# Mutating a nanobody against a Rieske domain

Our target was the Rieske (2Fe-2S) domain-containing protein of Rhodopirellula sallentina.

Target sequence: MKDSIMSEYENVGKVSDFEENVGRAFSLGDRMVAVFRKGDDWYAIDDMCPHMGASLAEGHVEGTSVMCPWHAWRFCITDGTWEDNPRTKVDCFDVKVENDEVWVRPTPKSEPSDETA

Starting nanobody, numbered sequentially along the chain: QVQLQESGGGLVQPGGSLRLSCAASGRTSGLLYPGWFRQAPGKGREFVASIEWIGDGTDYTDSVKGRFTISRDNAKNTMYLQMNNLKPEDTATYYCARVFLYDYGDGYVPRPHWGQGTQVTVSS

Backbone model:
Amino acid sequence: MKDSIMSEYENVGKVSDFEENVGRAFSLGDRMVAVFRKGDDWYAIDDMCPHMGASLAEGHVEGTSVMCPWHAWRFCITDGTWEDNPRTKVDCFDVKVENDEVWVRPTPKSEPSDETA
Amino acid sequence: QVQLQESGGGLVQPGGSLRLSCAASGRTSGLLYPGWFRQAPGKGREFVASIEWIGDGTDYTDSVKGRFTISRDNAKNTMYLQMNNLKPEDTATYYCARVFLYDYGDGYVPRPHWGQGTQVTVSS
């Protein structure tokens, strides 16, 4: 089963390409992914705000919260939670850093092995 | 399941107009905002226009403001993109997108659904 699932990391640039609290959007397969840097910690969420499709990577980051630039919906960058309605979460993705390069796995974290609430 | 059908693309001269349609059918309950995206050869998919499901809010990427108008007919589950004063840089495959809330027990995850795309070619 593992061999039939394309679970792989894609390179999205160098650590130096990312500013603290400034998101960057990437088209990875059929997903748009927003990547955020917070010091040595890295987070990736679905870039498409479910309200009207705005890029969350262009949103304002405060703490672990990103605010959609169009209508101020707030999402937690660490777990995708829509803060005004926490039963709704956007997809999150795994990020790793190796040799100053940033890699994103475009398979959502919550997908295949556990029921997500 | 939800099905999205785009139509209205074609070949047009610079300065011309086209009107795109996107009809949704099948499972349409729970669909969120419609939008139009486009993808030129060798480039990533980019946002073009969106419209609120409730209310009358619209938004556009800067390069199409004043030339493109998004609208919808909720009774027909259809959205439209009126494209005027077309330019060669508007050449792309245009996709409609809807967002569906998937139920995972105690919560929901929004995910986009795309139509098959309709080609718009602007050339002299």

Every structure and every verdict on binding here came from computation, not experiment.

## 1. Y104R+D106Q+G107W

After Y104R+D106Q+G107W in the binder's CDR3, the predicted interface was less stable than at the start. The loop gained a positive charge, lost a negative one and traded a flexible glycine for a bulky ring. Neither design could be placed reliably on the target, so contacts offered no explanation. The starting nanobody remained the best design so far.

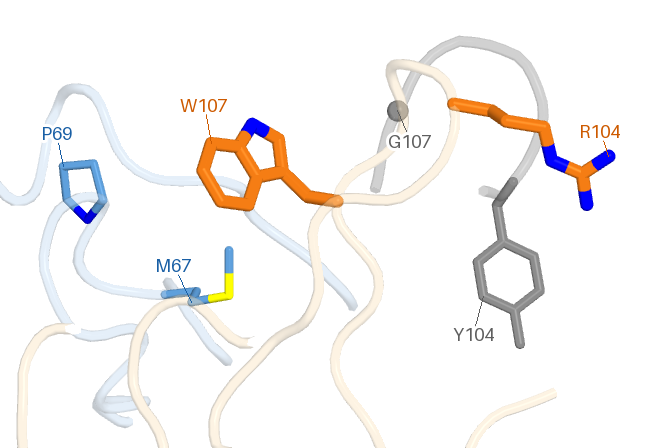
G107W and Y104R near target M67 and P69, with the old binder laid onto the new pose, old side chains gray, new ones orange and target residues blue. Each close-up shows one of several predicted models, with close polar atoms joined by dashes; a bond that most other predictions lack is treated as absent in the text.

## 2. Y108R

The Y108R substitution reduced predicted affinity. An aromatic ring in CDR3 became a long, positively charged side chain, and the binding position stayed uncertain.

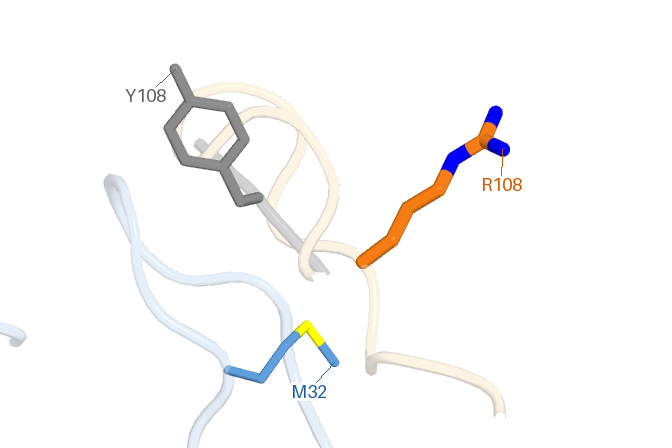
Y108R near target M32, with the old binder laid onto the new pose.

## 3. V99L+D106W+G107V

The V99L+D106W+G107V mutant was expected to bind less avidly than the starting design. All three mutations added hydrophobic bulk to CDR3, but a greasier loop produced no dependable fit.

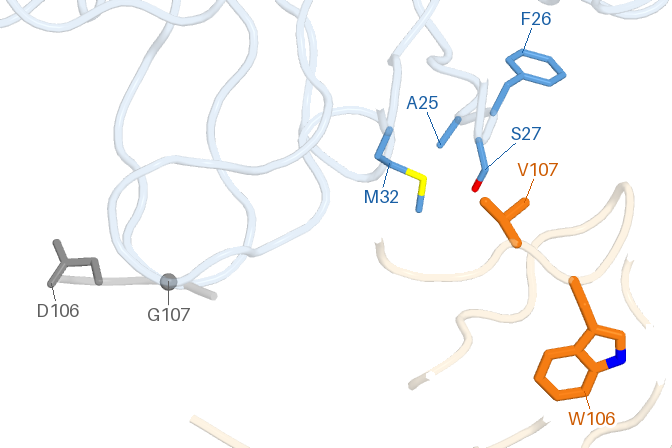
G107V and D106W near target A25, F26, S27 and M32, with the old binder laid onto the new pose.

## 4. Y33G+S50G+Y108D

With Y33G+S50G+Y108D in place, the binder was predicted to bind worse. Here CDR1 and CDR2 each lost a side chain, and a CDR3 ring became an acid. Again, there were no trustworthy contacts to compare.

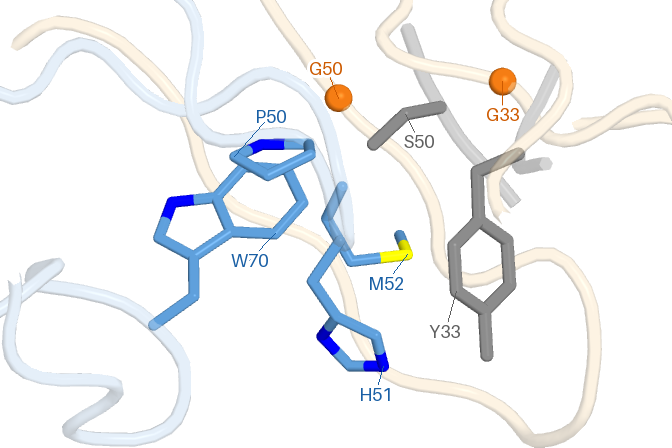
Y33G and S50G near target P50, H51, M52 and W70.

## 5. L32R+Y104F+G105L

Next came L32R+Y104F+G105L, and predicted binding worsened. CDR1 acquired a charge while CDR3 became more hydrophobic, but the complex remained too uncertain to tell us which mattered.

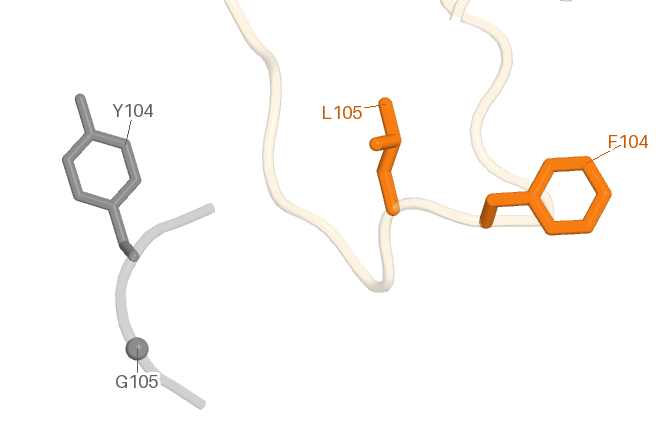
Y104F and G105L, with the old binder laid onto the new pose and no target residue close enough to draw.

## 6. L32F+S50A+R111K

After L32F+S50A+R111K, the modelled interface was less stable. These were fairly conservative mutations, one in each CDR, and they left the nanobody without a clear docking site.

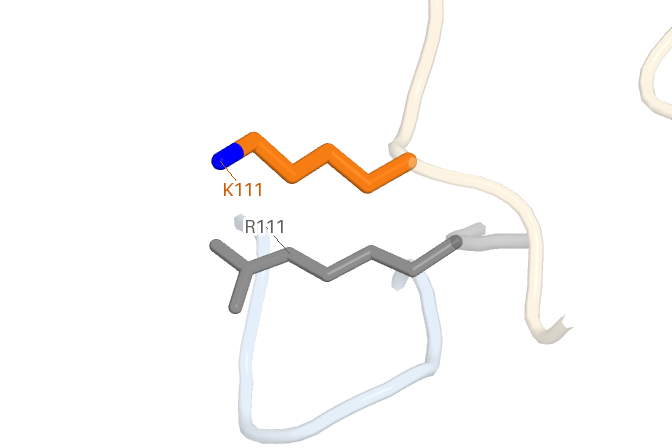
R111K, with the old binder laid onto the new pose and no target residue close enough to draw.

## 7. D59F+Y104K+R111M

The D59F+Y104K+R111M substitutions lowered predicted affinity. Charged residues in CDR2 and CDR3 turned nonpolar, and a CDR3 tyrosine turned positive. No credible arrangement emerged to explain the drop.

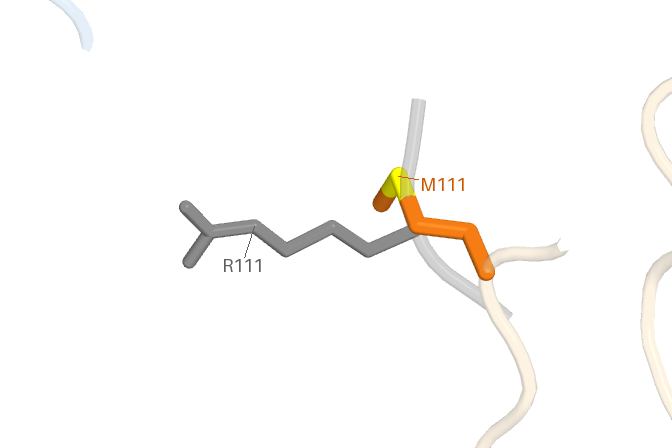
R111M, with the old binder laid onto the new pose and no target residue close enough to draw.

## 8. Y108S

The Y108S mutant was expected to bind less avidly than the starting design. Serine kept a hydroxyl but gave up the ring. Since arginine had also fared worse, tyrosine seemed preferable here, although we had no reliable structure to show why.

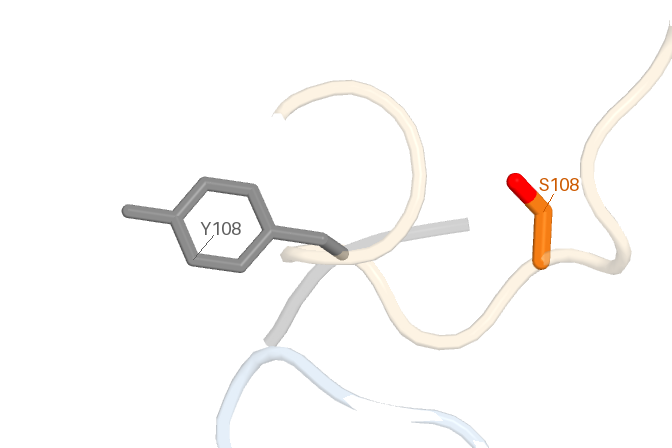
Y108S, with the old binder laid onto the new pose and no target residue close enough to draw.

## 9. L32T+Y33K+E52M

With L32T+Y33K+E52M, the binder was predicted to bind worse. CDR1 became more polar and CDR2 lost an acid, while the placement on the target stayed unresolved.

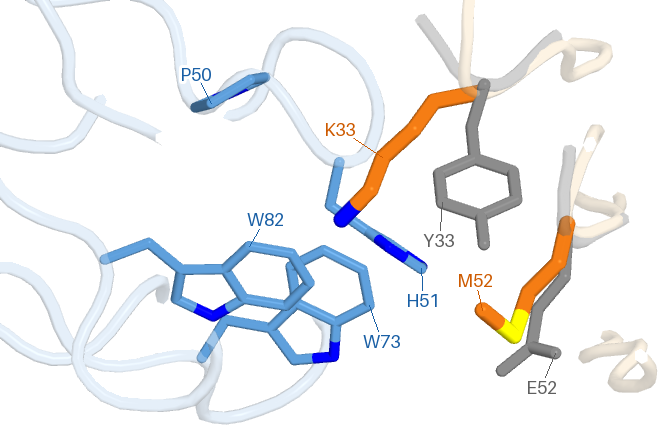
Y33K and E52M near target P50, H51, W73 and W82, with the old binder laid onto the new pose.

## 10. P112T

Then came P112T, and computed binding worsened. Removing a proline may have loosened the end of CDR3, but no dependable contacts supported that reading. We still held the starting sequence.

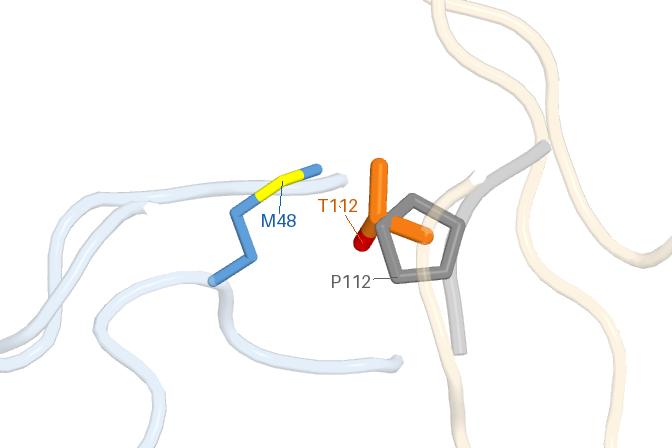
P112T near target M48.

## 11. Y33F

After Y33F, the predicted interface was far more stable. Removing a single hydroxyl from CDR1 took us from an uncertain placement to a defined complex, with the binder's F33 resting against the target's M48, P50, H51, M52 and G53.

Look at the chemistry of that loop: its methionines and proline offer a largely nonpolar surface. A tyrosine hydroxyl pressed against it might have to shed water without finding a hydrogen-bond partner, a cost phenylalanine would avoid. Y33F became the best design so far.

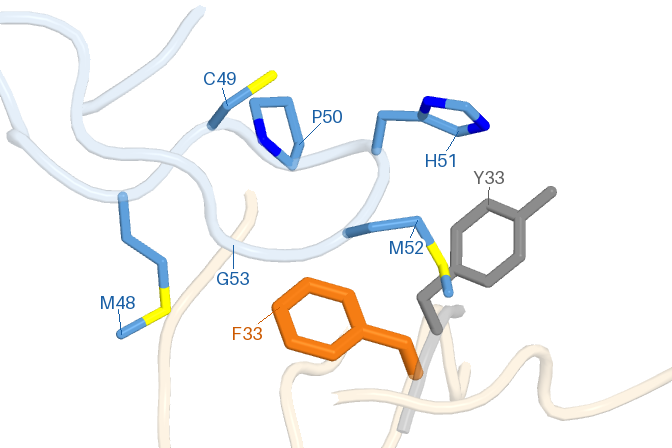
Y33F with target M48, C49, P50, H51, M52 and G53.

## 12. P34T+T58K+D103N

The P34T+T58K+D103N substitutions, added to Y33F, enhanced predicted affinity. The binder's position 34, in CDR1, made no persistent contact before or after, and position 58, in CDR2, only grazed the target's M52 either way.

The visible change was along the target's C-terminal tail. In CDR3, N103 kept the aspartate's hydrogen bonds to target S113 and added bonds to the backbone of E115. The binder's S29 gained hydrogen bonds to target T116 and A117, and its L101 paired backbones with A117.

Removing a negative charge beside the target's acidic D114 and E115 may have let the tail settle, though no mutation was tested alone. All three were carried forward.

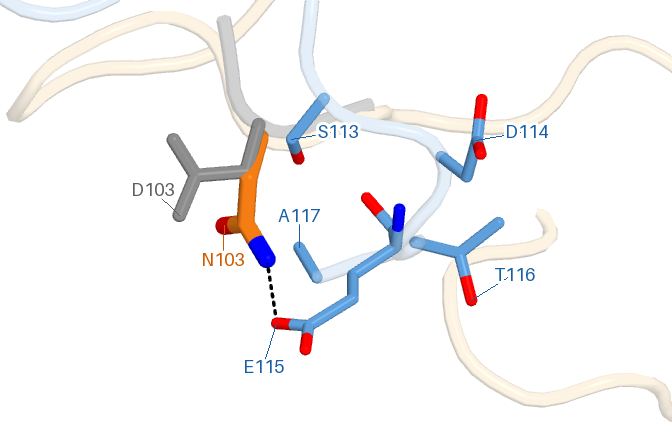
D103N with target S113, D114, E115, T116 and A117.

## 13. R27S+L101S+Y104K

The R27S+L101S+Y104K mutant was expected to bind less avidly than the best design so far. In CDR1, position 27 lost only a glancing touch on target T116. In CDR3, S101 lost leucine's packing and backbone pairing with target A117. K104 traded tyrosine's packing against target K89, S110 and P112 for a salt bridge to D91, hydrogen bonds to K89 and K109, and contact with E111.

Elsewhere, the binder's V99 and V109 gained packing, but its S29 released the tail and its F33 lost target P50. The new contacts apparently did not repay those losses, and the variant was dropped.

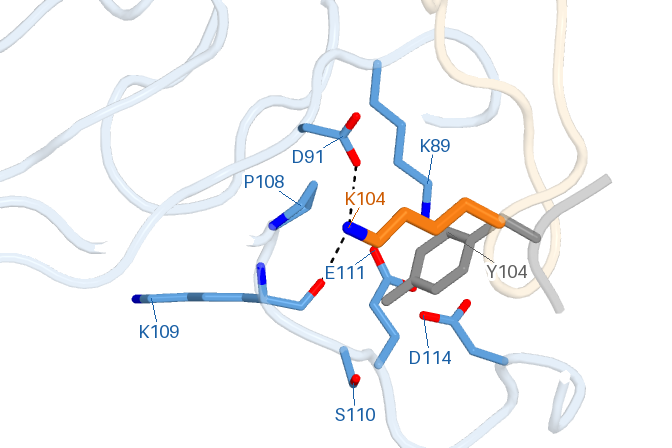
Y104K with target K89, D91, P108, K109, S110, E111 and D114.

## 14. R27N+N103M+P112E

With R27N+N103M+P112E, predicted binding was about the same. The binder's position 27 again lost its light contact with target T116. M103 kept the backbone pairing with target S113 and E115, replacing a side-chain hydrogen bond with packing, which suggested that the amide was dispensable.

The binder's E112 preserved proline's packing against target R31 and M48, adding a salt bridge to R31 and a hydrogen bond to the M32 backbone. However, it also sat near the target's negatively charged D46. Gains and costs may have cancelled, and these mutations were not kept.

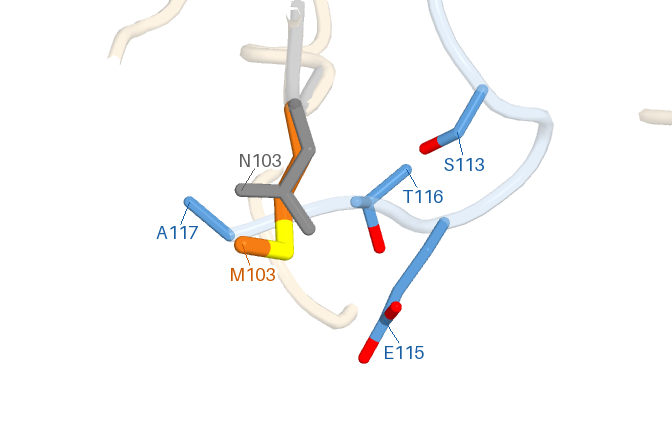
N103M with target S113, E115, T116 and A117.

## 15. F33H

We returned to CDR1 with F33H, and predicted binding worsened. Histidine still lay against the target's H51 and M52 but lost M48, P50 and G53. The binder's Y104 gained contacts with target S110 and E111, apparently without compensating. A smaller, more polar ring probably covered this patch less well, consistent with phenylalanine also beating tyrosine. F33 stayed.

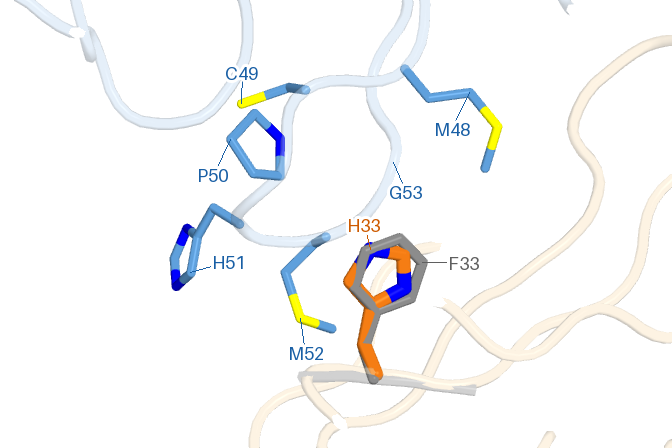
F33H with target M48, C49, P50, H51, M52 and G53.

## 16. S50R+D106S+R111G

After S50R+D106S+R111G, the predicted interface was far less stable, and the binder could no longer be placed reliably.

Consider what had been there. In CDR2, S50 had nestled against target M52 and hydrogen-bonded to its backbone. In CDR3, D106 had made a backbone hydrogen bond to target R87. The binder's R111, despite lying near the target's positive R31, had formed a salt bridge with D91, bonded to the S110 backbone and leaned on P108 and P112.

Arginine may have crowded position 50, and glycine removed the side chain at 111, but we could not apportion the loss. The variant was set aside.

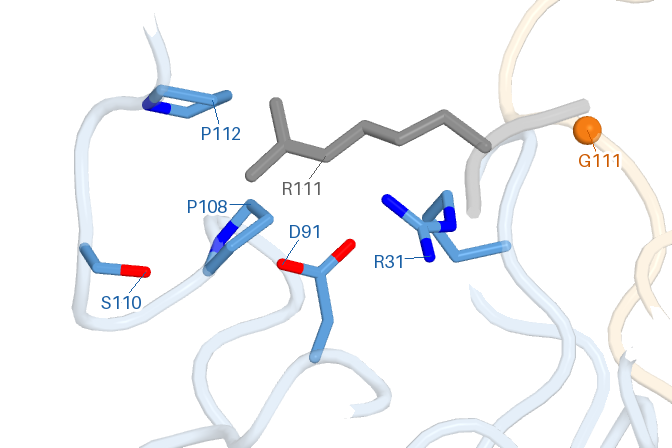
R111G with target R31, D91, P108, S110 and P112, the variant laid onto the earlier design's pose.

## 17. S29R+Y104R+P110Q

The S29R+Y104R+P110Q substitutions sharply reduced predicted affinity. In CDR1, R29 lost serine's hydrogen bonds to target T116 and A117. In CDR3, R104 hydrogen-bonded to target S110 but gave up tyrosine's packing and brought a positive charge near target K89. Q110 kept proline's contacts with target P50 and V90 and added hydrogen bonds to D46, M48 and K89.

Meanwhile, the binder's L101 let go of target A117, and its N103 lost backbone pairing with E115. A loosened tail and charge repulsion probably outweighed the new bonds, and the variant was not kept.

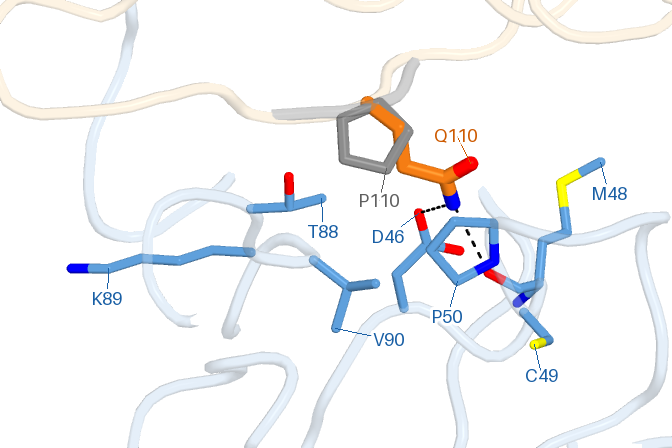
P110Q with target D46, M48, C49, P50, T88, K89 and V90.

## What the predictions favor

The best design overall was variant 12, carrying Y33F+P34T+T58K+D103N. It was predicted to bind far better than the start, with moderate confidence in the modelled interface.

Final sequence: QVQLQESGGGLVQPGGSLRLSCAASGRTSGLLFTGWFRQAPGKGREFVASIEWIGDGKDYTDSVKGRFTISRDNAKNTMYLQMNNLKPEDTATYYCARVFLYNYGDGYVPRPHWGQGTQVTVSS

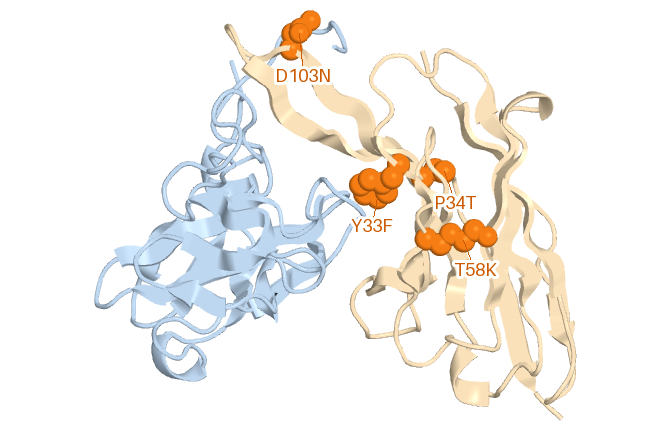
The whole final complex, with the target pale blue, the binder pale orange and side chains that differ from the start as orange spheres.

So what did this target want? Most clearly, the predictions favored a nonpolar aromatic ring at binder position 33, covering the target loop from M48 to G53. Around it, the binder's small S50 met target M52, while framework F37 and F47 met target M48 and W70.

They also favored holding the target's tail, from S113 to A117, largely through backbone hydrogen bonds. This involved a small polar S29, a hydrophobic L101 and an uncharged residue at binder position 103. Further along CDR3, Y104 supplied a ring for packing, Y108 paired backbones with target R87 and K89, and R111 supplied a positive partner for target D91. Support for most of these came from contacts and combined mutations, so it was less direct.

The predictions argued against polar rings at binder position 33 and, more tentatively, against positive charge at 104, arginine at 29 or 50, and stripping the side chain from 111. New salt bridges or hydrogen bonds did not rescue variants that lost their hold on the tail.